Researcher: The target is PTS glucose transporter subunit IIA from Verrucomicrobiota: MVEEDMLVSDLLSPEQIKLELTSTTRLEAIYEVALLLEHHPCVVELQSFYQAVVARERLQSTYVGEGVAFPHARTDFVKDMVIAVGRSSQGIYFGDAERKVSLIFLLGTPKRLTSHYLALVGGLARLVKDTTVRTQLIQAPTAERFIAVLEEAEKRI
The starting nanobody, numbered sequentially like the target, is: EVQLVESGGGLVQPGGSLRLSCAASGRTSDTVLNGWFRQAPGQEREFVALILVNGLFTDYSDSAKGRFTISRDNAKNTVYLQMNSLKPEDTGVYFCAAVDAGRYLRTYWGQGTQVTVSS

In silico complex, binder last:
Amino acid sequence: MVEEDMLVSDLLSPEQIKLELTSTTRLEAIYEVALLLEHHPCVVELQSFYQAVVARERLQSTYVGEGVAFPHARTDFVKDMVIAVGRSSQGIYFGDAERKVSLIFLLGTPKRLTSHYLALVGGLARLVKDTTVRTQLIQAPTAERFIAVLEEAEKRI
Amino acid sequence: EVQLVESGGGLVQPGGSLRLSCAASGRTSDTVLNGWFRQAPGQEREFVALILVNGLFTDYSDSAKGRFTISRDNAKNTVYLQMNSLKPEDTGVYFCAAVDAGRYLRTYWGQGTQVTVSS
């Protein structure tokens, strides 16, 4: 059985992307990215969502390799799938010195959305695998270009 | 195209263990993650666990945390779900999933294997 999957680029608008994070620590950086969702209509309660993300991050780092981290929560403090993105040129350590992160993809998903969660994580895993796409995301000069890079990678030609 | 075949289901007493296997074949080189889902009669398919192919990230449903472990043998293209401390509410058909990030992002599903937990 095969289904067409939800795309990361479909969930993003330019205000959900911050191309230069100013935070220097993991939890500060996650909060800085979470603030991009402060007024998002699907976020029921931002502080509770953020605390759920922190709780998950403390159990196991969400560093997924190649300078990418995926802080997230499966929580009903969001009404639908939400994503926000932060980029850091200086890097943020997600645990130890070997886990320097330049791209943070913050994800919230309601507990009921099961196949959509799988599809979104799959799309993000592609970013870890594809060096060309990662380089283009790191070099994108605007949030709009950042989204276009994701869209091109996800939607194929 | 990816084909997925689950095995290892069966009847088990509460508190028991089962290990499910999901053998992947076909064009597997673009698979980026695997997952396990379950479905009880009259209910929607429910997320259980996922694992990235690179092994750095796993996630579990609240009901699975602490009792189930997802793992992957890359040499065999096989995904496992070790289920411990099984409860009657774990009863259902367990489906393996693979997300393929080739030209298209596509999710492939197996046919499922029955797990029944009862005295």

Modeller: Every structure and binding outcome here comes from computation, not measurement.

Researcher: Does L33->V in CDR1 sacrifice binding strength?

Modeller: No, predicted strength improves, and this mutant becomes the template. Leucine lies against the target's helical L118, V121 and G122, while valine keeps only V121. A compact side chain may let this loop settle more comfortably against the helix.

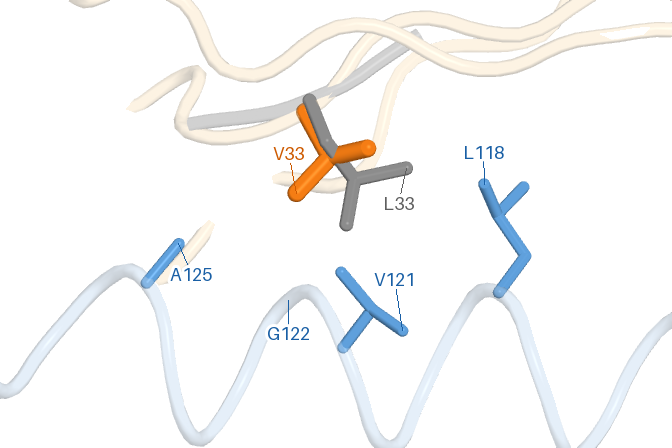
L33->V beside target L118, V121, G122 and A125, with the old side chain gray, the new one orange and the target blue. These views use one predicted model apiece and draw its polar contacts as dashes; the text goes by what most predictions agree on, which may be fewer bonds.

Researcher: After D59->W in CDR2, how well does this binder bind?

Modeller: Probably far less well. Aspartate forms salt bridges with target R56 and R74 and hydrogen bonds with H72 and Y117. Tryptophan rests against those rings and still bonds to H72, but cannot pair with the arginines, which likely explains the cost.

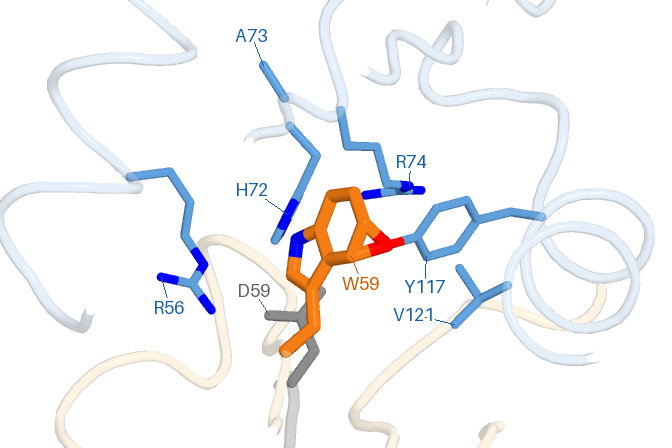
D59->W with target R56, H72, R74 and Y117.

Researcher: Tell me what R103->Y in CDR3 does to affinity.

Modeller: It leaves predicted affinity about unchanged. Arginine has no stable partner, and tyrosine leans on target R156 to little apparent benefit. The template keeps arginine.

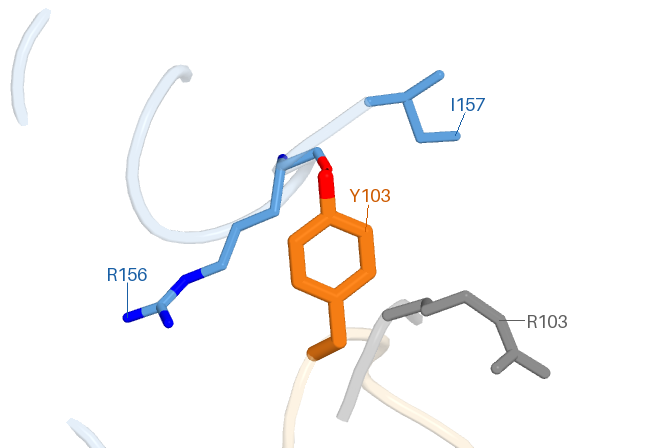
R103->Y near target R156 and I157.

Researcher: What's the binding outcome of L50->F in CDR2?

Modeller: A predicted reduction. Leucine nestles against target Y117, L118 and V121, and phenylalanine loses V121. A rigid ring may fit this hydrophobic patch less well than a branched chain.

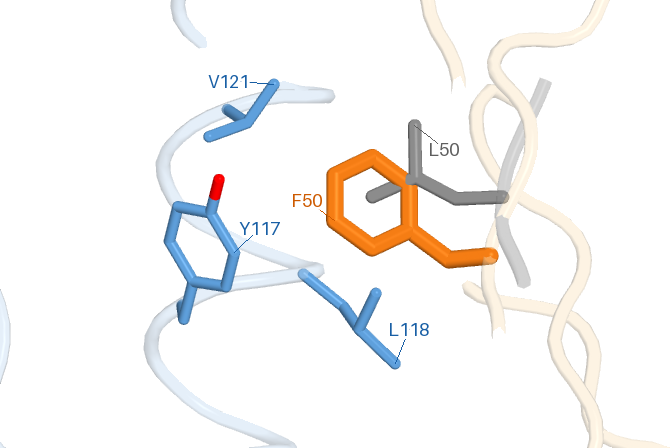
L50->F facing target Y117, L118 and V121.

Researcher: Does L52->A in CDR2 give up binding strength?

Modeller: Yes, in the prediction. Leucine covers V64 in a target loop, and alanine seems too short to reach it. Binder F57 picks up target F70 and V121, but apparently cannot compensate.

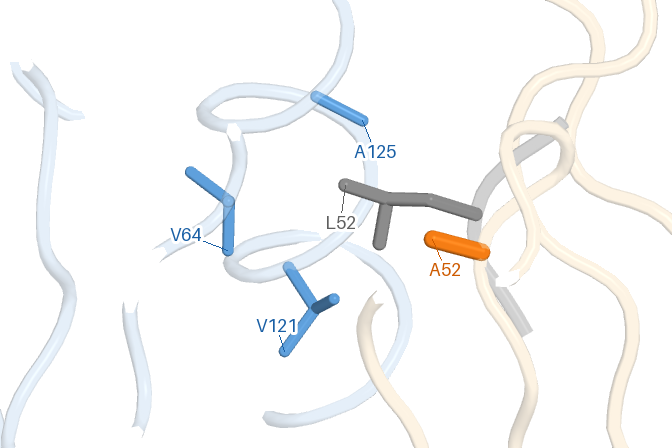
L52->A near target V64, V121 and A125.

Researcher: How well does it bind after T31->I/A101->G, in CDR1 and CDR3?

Modeller: Probably about as well as before, so neither substitution is kept. Position 31 makes no lasting contact either way. At 101, alanine's packing against target R126 gives way to a hydrogen bond from the glycine backbone. Their separate effects are unknown.

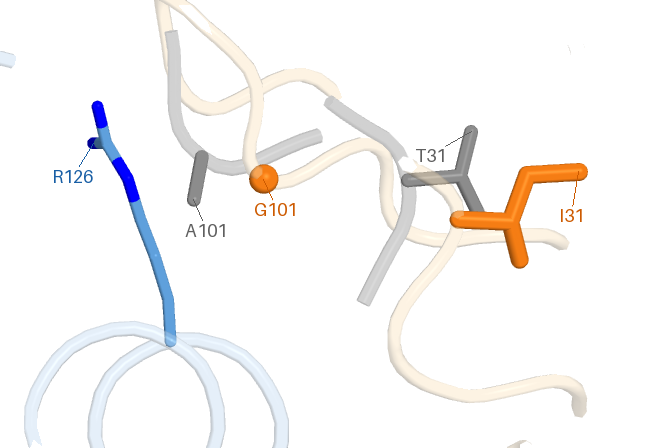
T31->I/A101->G with target R126.

Researcher: Tell me how L50->H affects affinity.

Modeller: It lowers predicted affinity. Histidine retains leucine's contacts with target Y117, L118 and V121 and adds a hydrogen bond to Y117. The contacts alone don't explain the drop, though burying a polar ring may be costly.

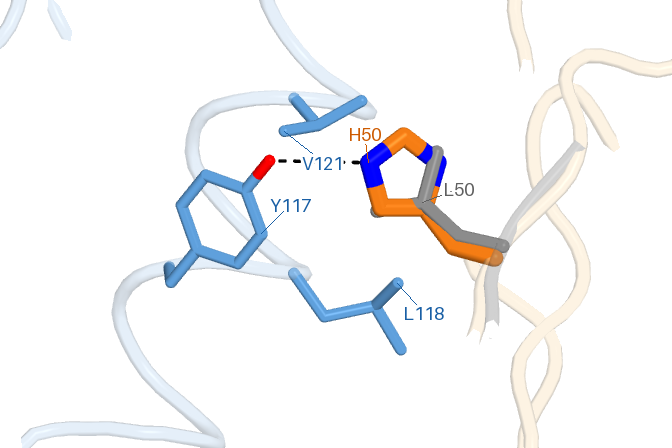
L50->H facing target Y117, L118 and V121.

Researcher: What comes of F57->G in CDR2?

Modeller: A large reduction in predicted binding. Phenylalanine spans target T62, V64 and H72, and glycine holds none of them. Binder N54 also loses its hydrogen bond to the target's V64 backbone, suggesting that the ring both covers this surface and steadies CDR2.

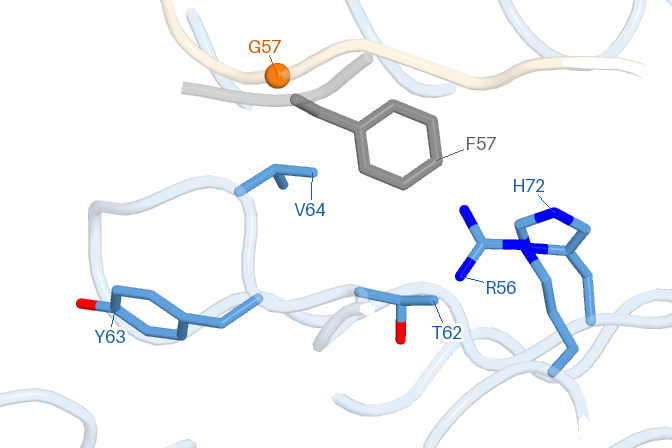
F57->G with target T62, V64 and H72.

Researcher: Does Y108->T in CDR3 cost binding strength?

Modeller: No, predicted strength is preserved. Tyrosine only grazes target M1, so threonine, which has no consistent contact, seems to forfeit little. The template stays as it is.

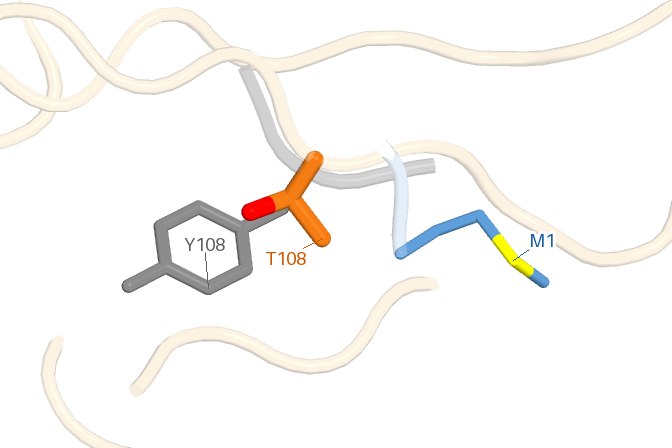
Y108->T near target M1.

Researcher: After L50->Y, how well does the nanobody bind?

Modeller: Probably less well. Tyrosine meets target Y117, L118 and V121 just as leucine does, while binder L105 slips off target R126. With phenylalanine, histidine and tyrosine all falling short, I infer that the site prefers leucine's shape to a ring.

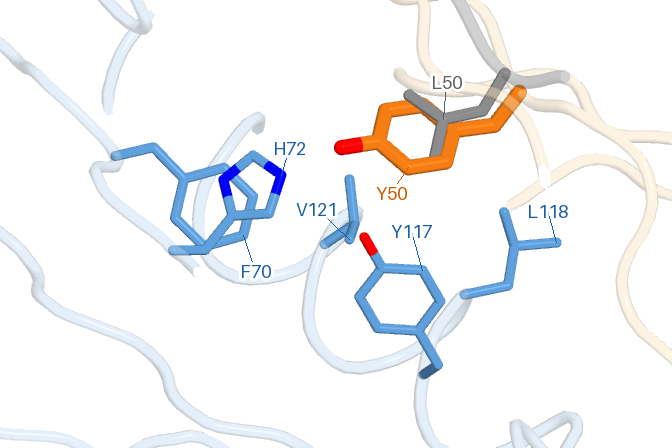
L50->Y among target F70, H72, Y117, L118 and V121.

Researcher: Tell me what V33->M does to affinity.

Modeller: Modelled affinity falls. Methionine extends valine's contact with target V121 to L118 and G122, much like the original leucine. But binder V32, F37 and L50 lose touch with target A125, S115 and V121, respectively. The longer chain may be propping its neighbours off the helix.

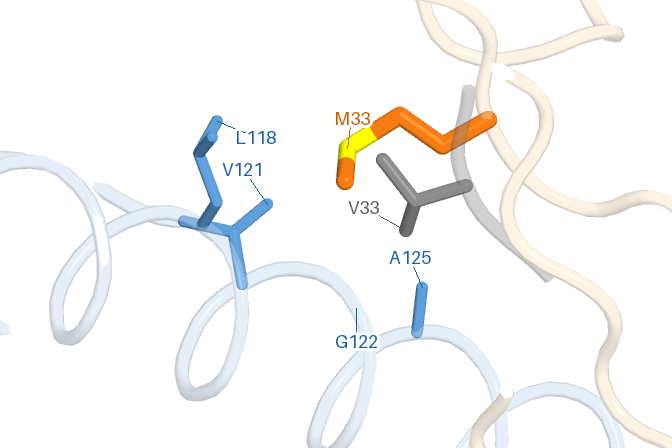
V33->M beside target L118, V121, G122 and A125.

Researcher: What's the outcome of V32->I/L56->A, in CDR1 and CDR2?

Modeller: A reduction in computed binding. Position 32 keeps target G122 but trades A125 for R126. Position 56 only brushes the target loop around V64 before and after, yet binder L52 and N54 both lose their hold on V64. Either substitution could be responsible.

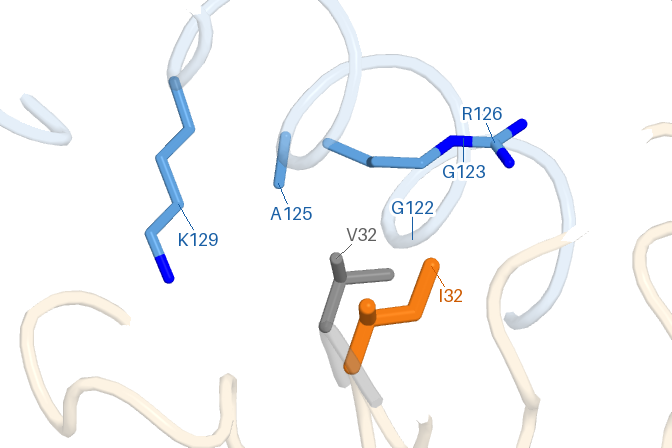
V32->I near target G122, A125 and R126.

Researcher: Does V33->P/L105->V sacrifice binding strength?

Modeller: Yes, it is expected to. Proline touches target G122 instead of V121. In CDR3, leucine lies on target G123 and R126, whereas valine meets A119. Binder V32 and L50 also shed helix contacts, so the fit seems disturbed, though I can't assign that to one substitution.

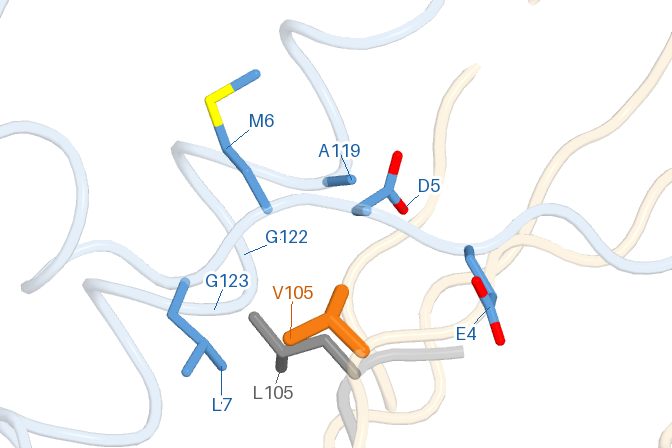
L105->V near target A119, G122 and G123.

Researcher: After N54->G in CDR2, how well does it bind?

Modeller: Probably less well. Asparagine donates a hydrogen bond to the backbone of target V64. Glycine has no side chain to offer, and its flexibility may also loosen the loop.

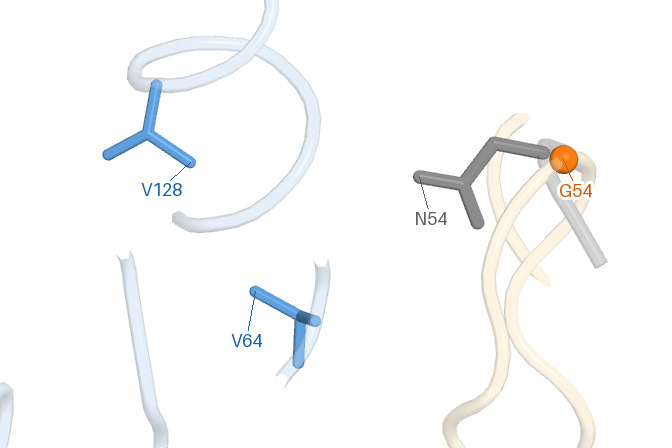
N54->G with target V64 and V128.

Researcher: Tell me what V53->W in CDR2 does to affinity.

Modeller: It raises predicted affinity, making this mutant the template. Valine has no regular contact, whereas tryptophan reaches the target's helical A125 and K129. Its broad ring plausibly covers unused surface, including the nonpolar stem of the lysine.

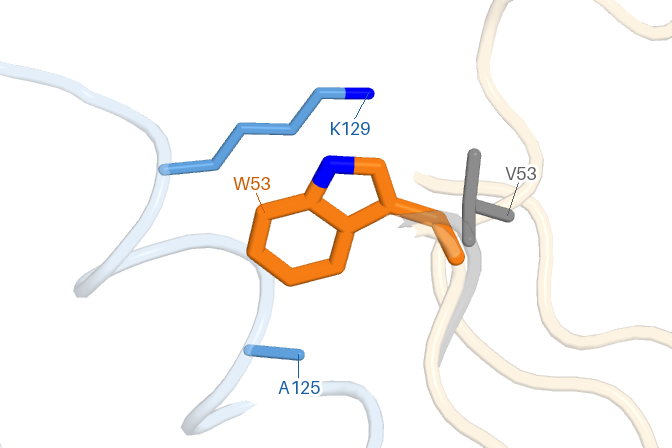
V53->W beside target A125 and K129.

Researcher: What's the binding outcome of W53->F/Y104->P?

Modeller: A predicted improvement, and both substitutions enter the template. Phenylalanine keeps target K129 and shifts from A125 to V128. In CDR3, tyrosine only skims target D5 and R126, while proline sits against E3 and R156. Binder G102 gains a backbone hydrogen bond to target R126, and binder D62 a salt bridge to target K111. Proline may stiffen CDR3 helpfully, but the credit can't be divided.

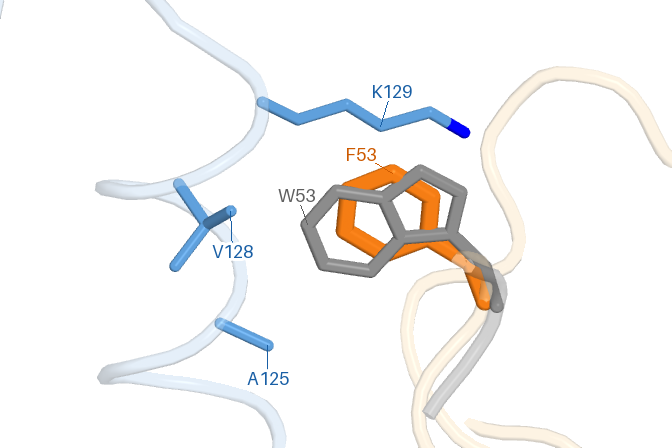
W53->F with target A125, V128 and K129.

Researcher: Does N34->V/T107->F, in CDR1 and CDR3, weaken binding?

Modeller: Yes, predicted strength drops. Position 34 hardly meets target L118 in either form. T107 pairs its backbone with target V2 and hydrogen bonds to E4, whereas phenylalanine lies against S115, L118 and A119. Binder R106 also loses its salt bridge to target E3. Releasing the target's N-terminus is a plausible cause, although N34->V may contribute.

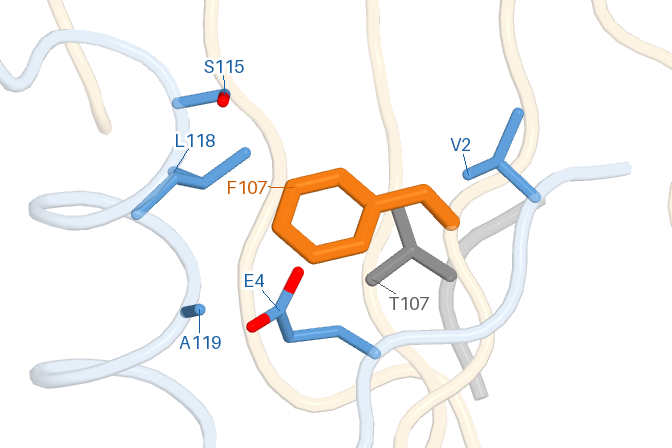
T107->F among target V2, E4, S115, L118 and A119.

Researcher: Which design is best overall?

Modeller: The one carrying L33->V/V53->F/Y104->P. It has a confidently modelled interface and is predicted to bind far better than the start: EVQLVESGGGLVQPGGSLRLSCAASGRTSDTVVNGWFRQAPGQEREFVALILFNGLFTDYSDSAKGRFTISRDNAKNTVYLQMNSLKPEDTGVYFCAAVDAGRPLRTYWGQGTQVTVSS

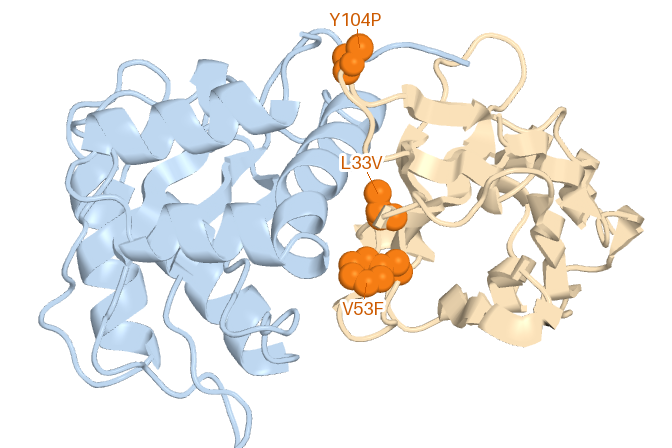
The final complex, with the target pale blue, the binder pale orange and the side chains that differ from the start as orange spheres.

Researcher: What does this target want from a binder?

Modeller: The predictions favor close-fitting hydrophobic cover along the target surface from T114 to K129. On the binder, that means a compact valine at 33, leucine at 50 and an aromatic at 53, alongside framework F37 and F47. Around target V64 and H72, they favor the bulk of binder L52 and F57 and the hydrogen bond from N54. Binder D59 supplies the negative charge that suits the target's R56 and R74 region.

In CDR3, the best model has P104 and T107 against the target's N-terminus, though both positions change only in double mutants. Binder 103 and 108 appear tolerant in the earlier template. The predictions argue against rings at 50, long chains at 33, trimming 52, 54 or 57, and above all losing the ring at 57 or replacing the acid at 59 with neutral bulk.